# Substitutions in a nanobody designed against a phosphotransferase enzyme I domain

The starting design was a 113-residue nanobody modelled on a helical surface of a Photobacterium protein containing a phosphotransferase system enzyme I N-terminal domain. All structures and binding outcomes described here came from computation, and none from experiment.

Target sequence: MLAGITTLKNNTYNQTPVSKNQHLPIPRYSIGKNKFETEMIRFYRARDKVQCHLEQLRDQTAENNDRKQAQVFELYIQLLTNHDVETATNDAVADGLNIEAAALDALDKYTDLLILLDNKRFAQQDRYIKELNHKLLWHLAQV

Starting nanobody: QVQLQESGGGLVQAGGSLRLSCAASGNTFSLIYMGWYRQAPGKEREFVAAILRGGGTDYADSVKGRFTISRDNAKNTVYLQMNSLKPEDTAVYYCASGGRNYWGQGTQVTVSS

Computed backbone of the complex, before any changes:
């Protein structure tokens, strides 16, 4: 838990008002044509921060011989960096959708497809996607 | 899938300049978002600058105004012009493609006081 007392950040009980990120609704609005690259930069910077944190968690748990938990973090990284998710995000922003909605729609769609293709392996993905979505939204809001 | 080759690192006095280059090859989607990260001894690798194929750029606050990223899409090469260098800029600089997905081998930049 972050000692900044916060958000995701904050729990029950020494939290700051900024822990609202845990419950932040996904904003959905149109952007102007000239905002495409600005929105994609927001995505890449947020993804970088989430991915860096997940890599640290994966490596720490692998170092502690918790192979099962390290595989969960690796799965989060694969979902976050999936090429089809990135392409769908890019296409939605090019069509004028803000990055928050574009990225989260793409993550949800890809997760739904994985569950359809291999339900047994991916039945727990909904929980992982909600956690990933929350972390990504939090970093997008930091701009 | 992606190969990244950095050059241009070296030793420079504070206040000086260096220009890093990164020659890249790979599929088109992997080269859309390219950038530079750096890692000082004992520290985590940190974002420095990035550029989209269309020219949009982003910089870490610590380098904004001193560093300029650019790219030549015909050569698939990304450049980092580093001006007004400070000792705290000393690090291994890594070219990256797709964010944190593909890395070059790194090039050392050392800024002496």
């Amino acid at each position: 838990m972050l000692a900044g007392i916060t958000t995701l950040k904050n729990n029950t009980y020494n939290q700051t008002p900024v822990s609202k990120n845990q419950h932040l609704p996904i904003p959905r609005y149109s952007i102007g044509k000239n905002k495409f690259e600005t929105e994609m930069i927001r995505f890449y910077r947020a993804r970088d921060k989430v991915q860096c944190h997940l890599e640290q968690l994966r490596d720490q748990t692998a170092e502690n011989n918790d192979r099962k938990q390290a595989q969960v973090f690796e799965l989060y990284i694969q979902l976050l960096t999936n090429h089809d998710v990135e392409t769908a995000t890019n296409d939605a922003v090019a069509d004028g959708l803000n990055i928050e909605a574009a990225a989260l729609d793409a993550l949800d769609k890809y997760t739904d497809l994985l569950i359809l293709l291999d339900n047994k392996r991916f039945a727990q993905q909904d929980r992982y996607i909600k956690e990933l979505n929350h972390k990504l939204l939090w970093h997008l809001a930091q701009v | 899938q992606v190969q990244l080759q950095e050059s241009g690192g070296g030793l420079v006095q504070a206040g000086g300049s260096l220009r890093l280059s990164c020659a890249a090859s790979g599929n088109t989607f992997s080269l859309i978002y390219m950038g530079w990260y750096r890692q000082a001894p004992g520290k985590e690798r940190e974002f420095v600058a990035a550029i989209l194929r269309g020219g949009g750029t982003d910089y870490a606050d610590s380098v904004k105004g001193r560093f300029t990223i650019s790219r030549d899409n015909a050569k698939n090469t990304v450049y980092l012009q580093m001006n007004s260098l400070k000792p705290e800029d000393t690090a291994v600089y890594y070219c990256a493609s797709g964010g944190r997905n593909y890395w070059g081998q790194g090039t050392q930049v050392t800024v002496s006081s």

Numbering is sequential along each chain and follows no antibody scheme. In CDR1, F29 rested on target H83 and Y33 on target Y44. In CDR2, L52 lay against target E37, I41 and Y44, the G54 and G56 backbones hydrogen-bonded to E37, and D58 formed a salt bridge with target R45. In CDR3, R100 paired with target D48 and E55, and the G98 backbone bonded to target R47. Framework residues Y37, E44 and F47 met target D48, Q56 and R45, respectively.

Substitutions always refer to the nanobody. Each mutant was made from, and compared with, the best design so far, called the parent.

## 1. N101Y

N101Y in CDR3 ranked far lower than the parent. The asparagine had only brushed target Q51 and T81, and with tyrosine the nanobody could not be placed reliably. A bulky ring may not fit this edge of the site.

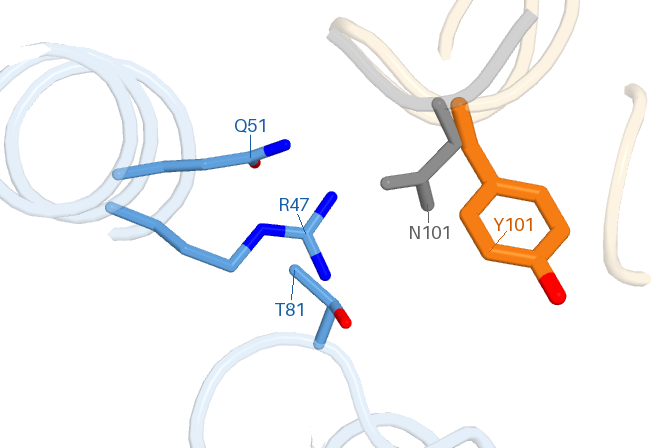
N101Y near target R47, Q51 and T81, with the old side chain gray, the new one orange and target residues blue. Each close-up shows one of several predicted models, with close polar atoms joined by dashes; the discussion ignores those that don't recur across predictions.

## 2. L52F

L52F in CDR2 was expected to hurt binding severely. Leucine had nestled against target E37, I41 and Y44, whereas the mutant had no dependable pose. Phenylalanine is also hydrophobic, which suggests that shape mattered here.

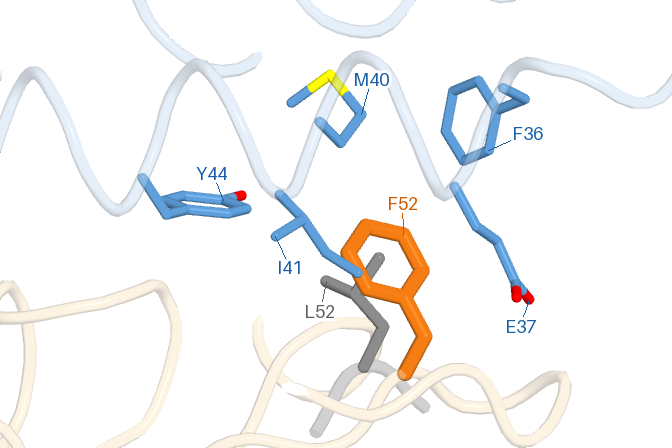
L52F beside target E37, M40, I41 and Y44.

## 3. L52H

L52H also ranked far lower. The leucine's contacts gave way to an uncertain placement. Histidine is flat and polar, probably a poor replacement for a branched hydrocarbon against target I41 and Y44.

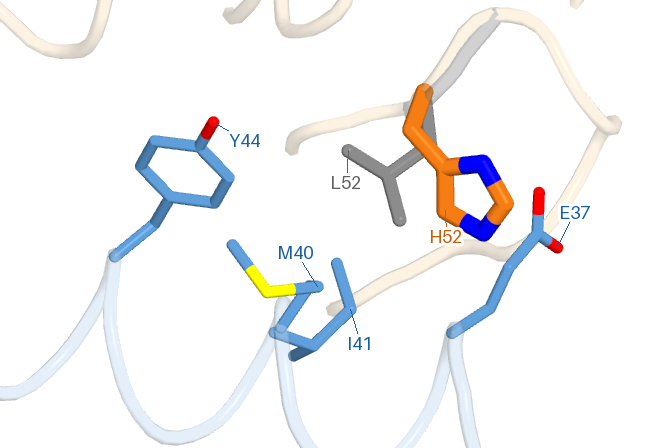
L52H, overlaid on the parent's pose, near target E37, I41 and Y44.

## 4. Y33M and L52G

Combining Y33M in CDR1 with L52G was predicted to weaken binding greatly. Both original side chains had leaned on target Y44, and no convincing complex emerged without them. Lost packing is a plausible cause, but the two effects could not be separated.

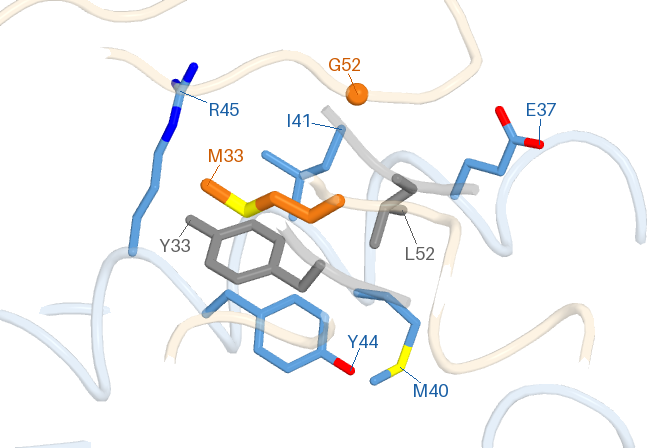
Y33M and L52G around target E37, I41 and Y44.

## 5. Y33N

With Y33N alone, the design ranked far lower. The tyrosine had lain against target Y44, and the mutant found no settled position. Asparagine may be too short to cover that ring.

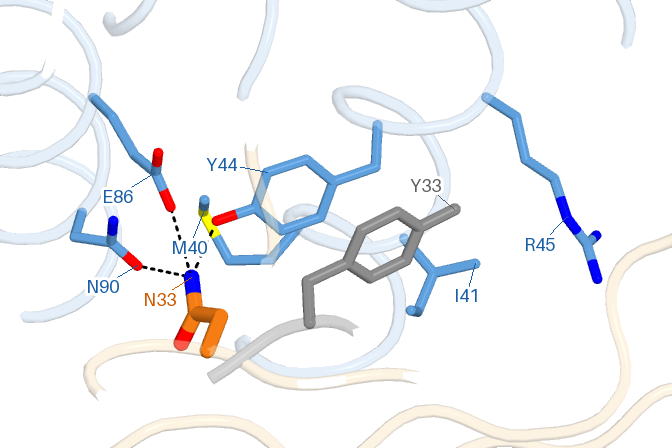
Y33N near target I41, Y44 and R45.

## 6. I32M

I32M in CDR1 was expected to help, and this mutant became the parent. Isoleucine had grazed target Y44, while methionine made no lasting contact with the target, so the contacts did not explain the gain.

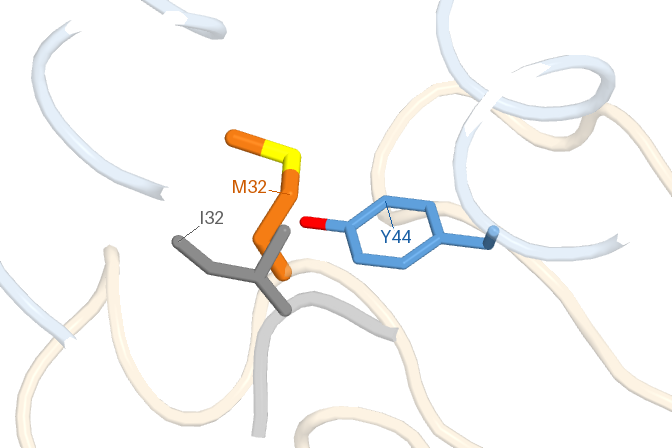
I32M beside target Y44.

## 7. R100S

R100S in CDR3 was predicted to bind much more weakly. Arginine had formed salt bridges with target D48 and E55 and rested on Q51. The serine mutant could not be docked with confidence, probably because it lacked the reach and charge to engage this acidic patch.

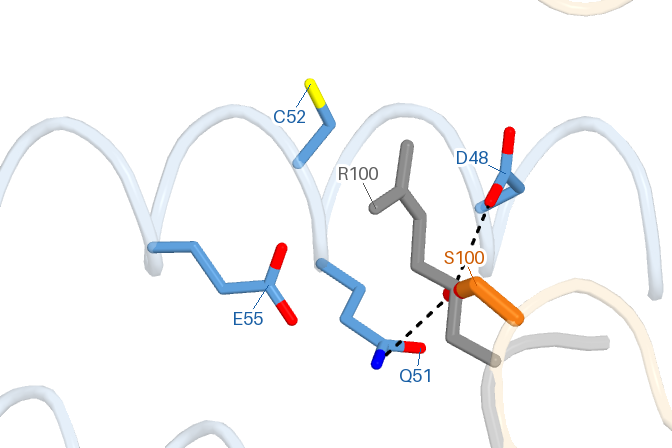
R100S facing target D48, Q51, C52 and E55.

## 8. D58N

D58N in CDR2 ranked far below the parent. Aspartate had touched target I41 and paired with R45, and the mutant's placement was unreliable. Asparagine is nearly the same size but neutral, which points to the lost charge.

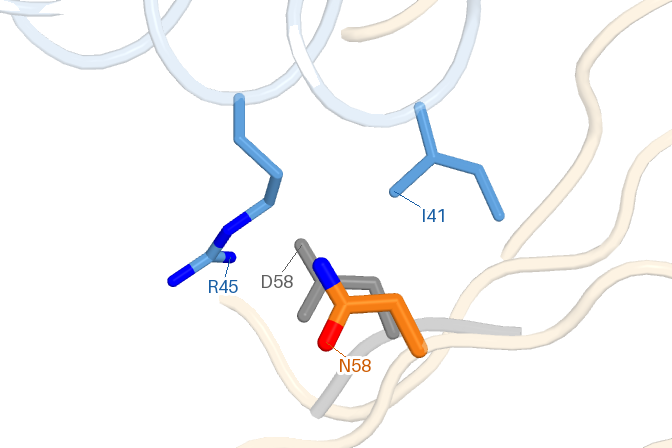
D58N beside target I41 and R45.

## 9. S30G and Y33R

The CDR1 pair S30G and Y33R was predicted to bind much more tightly, and joined I32M in the new parent. S30 had made no stable contact, while G30 skimmed target H83. R33 kept the tyrosine's packing on target Y44 and added a salt bridge to D48, despite lying near the like-charged R47.

Elsewhere, nanobody M32 now settled against target E86 and T87. The packing of Y37 on target D48, that of L52 on I41, and the R100 salt bridge to D48 were lost. Arginine's long stem and charged tip plausibly suited an aromatic residue next to an acid, although this mutant alone could not apportion the credit.

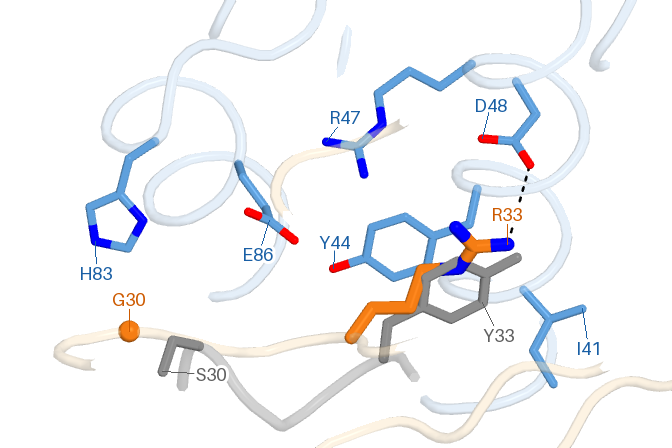
S30G and Y33R near target Y44, R47, D48 and H83.

## 10. R53W and G56A

R53W with G56A, both in CDR2, left the ranking essentially unchanged, and the parent was kept. Neither residue at position 53 engaged the target steadily. A56 packed against target E37 in place of glycine's backbone hydrogen bond, perhaps an even trade. Nanobody R33 also no longer lay close to target R47.

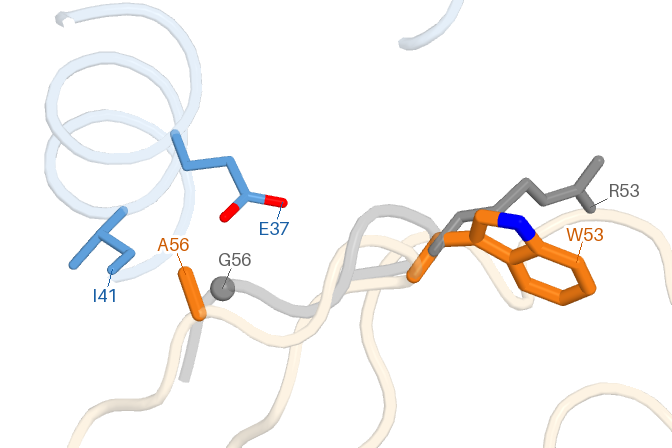
R53W and G56A with target E37 and I41.

## 11. R53W and T57A

Pairing R53W with T57A in CDR2 was expected to hurt badly. R53 had had no regular partner and T57 had only grazed target I41, so lost contacts hardly explained the uncertain pose. The earlier tolerance of R53W cast suspicion on T57A, though it was never tested alone.

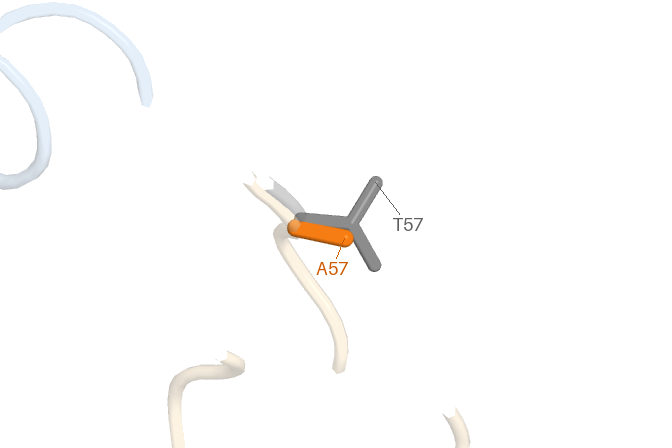
T57A, overlaid on the parent's pose, with no target residue close enough to draw.

## 12. L52R and R100I

The mutant carrying L52R and R100I ranked far lower. In the parent, L52 lay on target E37 and Y44, while R100 stretched along D48, Q51, C52 and E55, with a backbone hydrogen bond to Q51 and a salt bridge to E55. No trustworthy pose remained. Both positions had already proved sensitive, so either substitution could have been responsible.

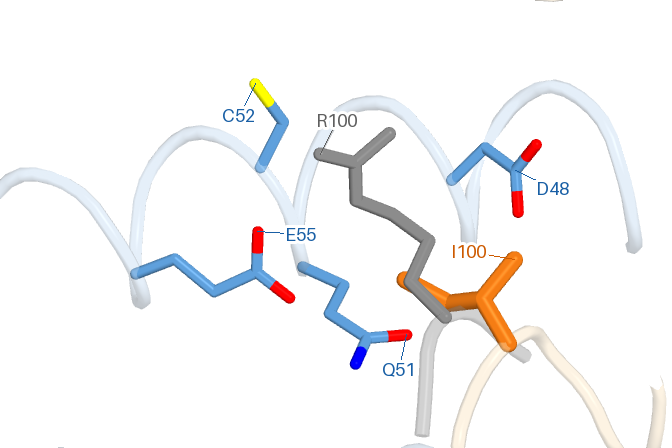
R100I, overlaid on the parent's pose, near target D48, Q51, C52 and E55.

## 13. G56S and R100Y

G56S together with R100Y was predicted to bind far more weakly. S56 kept the backbone bond to target E37 and added packing and further hydrogen bonding there. Y100, however, lost the arginine's contacts and merely brushed target T81.

Nanobody E44, R45 and L52 gained contacts with target Q56, E55 and I41, respectively, while M32 left target T87. These gains evidently did not compensate. Removing R100 was the likelier cause, given the result for R100S.

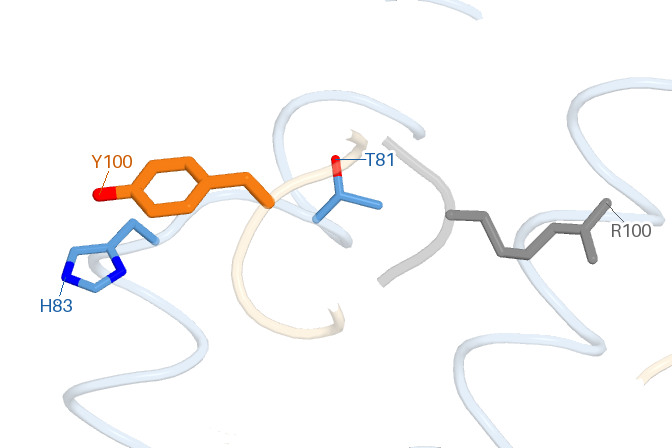
R100Y near target T81 and H83, with the parent overlaid on the mutant's pose.

## 14. R33K and G56K

A large drop in rank followed R33K and G56K. R33 had engaged target Y44 and D48, and the G56 backbone had bonded to E37, but the mutant could not be positioned reliably. Lysine may not reproduce arginine's flat, hydrogen-bonding tip, or it may have crowded the loop at position 56.

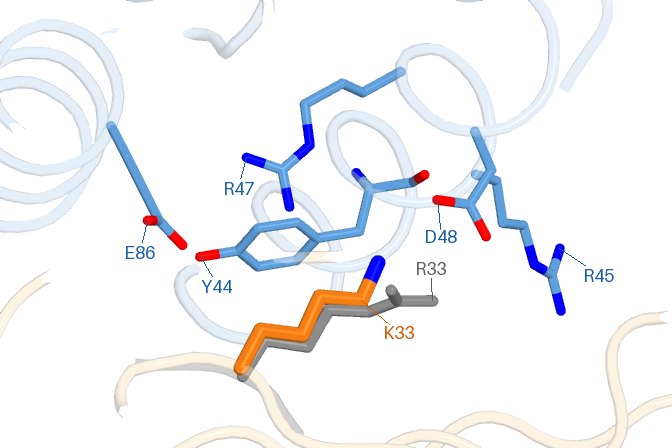
R33K, overlaid on the parent's pose, near target Y44, R47 and D48.

## 15. R33Y

The reversion R33Y ranked lower. Tyrosine still packed on target Y44 and avoided the like-charge approach to R47, but gave up the salt bridge to D48. Nanobody L52 regained target I41, and R100 again paired with D48. Because G30 was retained, this comparison isolated a predicted benefit of R33, probably from combining packing with charge pairing.

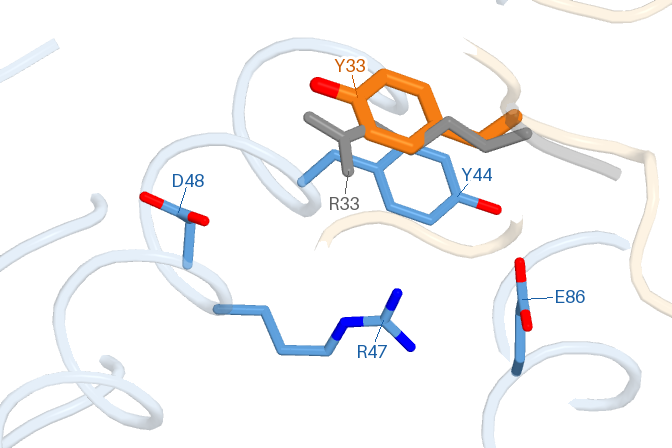
R33Y beside target Y44, R47 and D48.

## 16. D58P

D58P was expected to be very damaging. The aspartate's contacts with target I41 and R45 gave way to an unresolved pose. Like asparagine, proline cannot form the salt bridge, and it may also have strained the backbone.

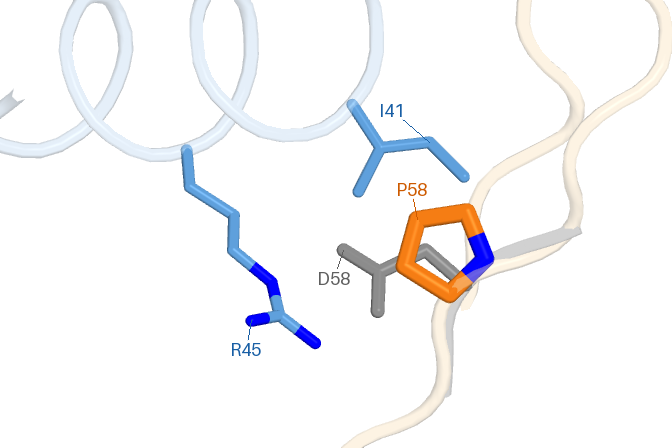
D58P, overlaid on the parent's pose, near target I41 and R45.

## 17. D58N and N101G

D58N combined with N101G ranked far lower, and the model gave no secure placement. The substitutions removed the aspartate that paired with target R45 and an asparagine that, in this parent, hydrogen-bonded to target Q51 and T81. D58N alone had been very harmful earlier, so the effect of N101G remained unknown.

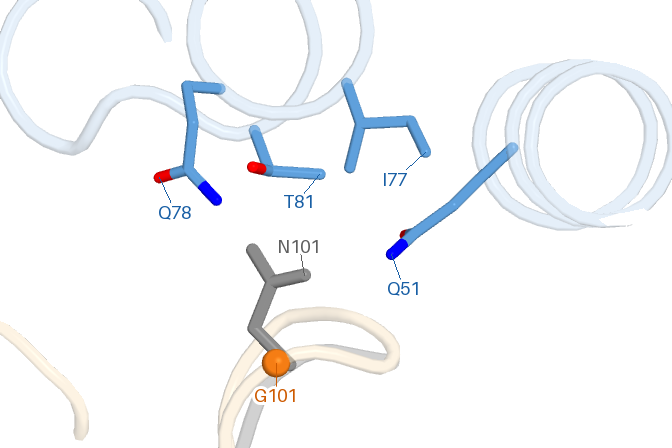
N101G, overlaid on the parent's pose, near target Q51, I77 and T81.

## The best design and what the target favors

The best design was mutant 9, carrying S30G, I32M and Y33R. It ranked far higher than the starting nanobody, and its interface was predicted with confidence.

Final nanobody: QVQLQESGGGLVQAGGSLRLSCAASGNTFGLMRMGWYRQAPGKEREFVAAILRGGGTDYADSVKGRFTISRDNAKNTVYLQMNSLKPEDTAVYYCASGGRNYWGQGTQVTVSS

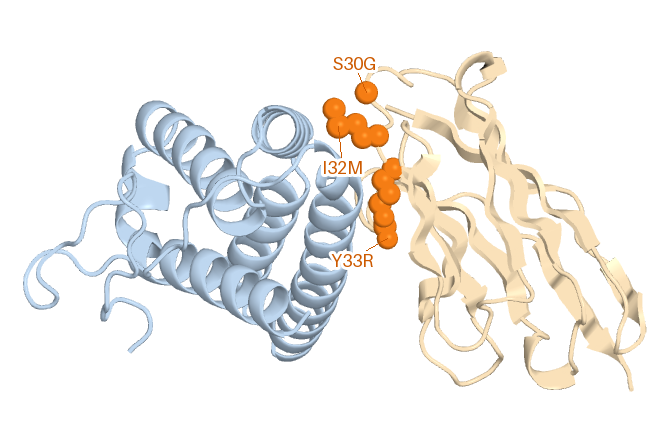
The final complex, with the target pale blue, the nanobody pale orange and the side chains that differ from the start as orange spheres.

The predictions favored charges matched to the target's helical face: arginine at nanobody position 33 for target Y44 and D48, arginine at 100 for the stretch from D48 to E55, and aspartate at 58 for target R45. They also favored leucine at 52, against target E37 and Y44. Around this core, M32 packed on target E86 and T87, Y37 hydrogen-bonded to target D48, and N101 offered a small polar side chain to target Q51 and T81. G30 accompanied the largest gain, but was never assessed alone.

The substitutions to avoid, by these predictions, were those that removed the charge at 58 or 100, placed a ring at 52 or 101, or put a short asparagine at 33. Tryptophan at 53 and alanine at 56 were tolerated together, but brought no predicted advantage.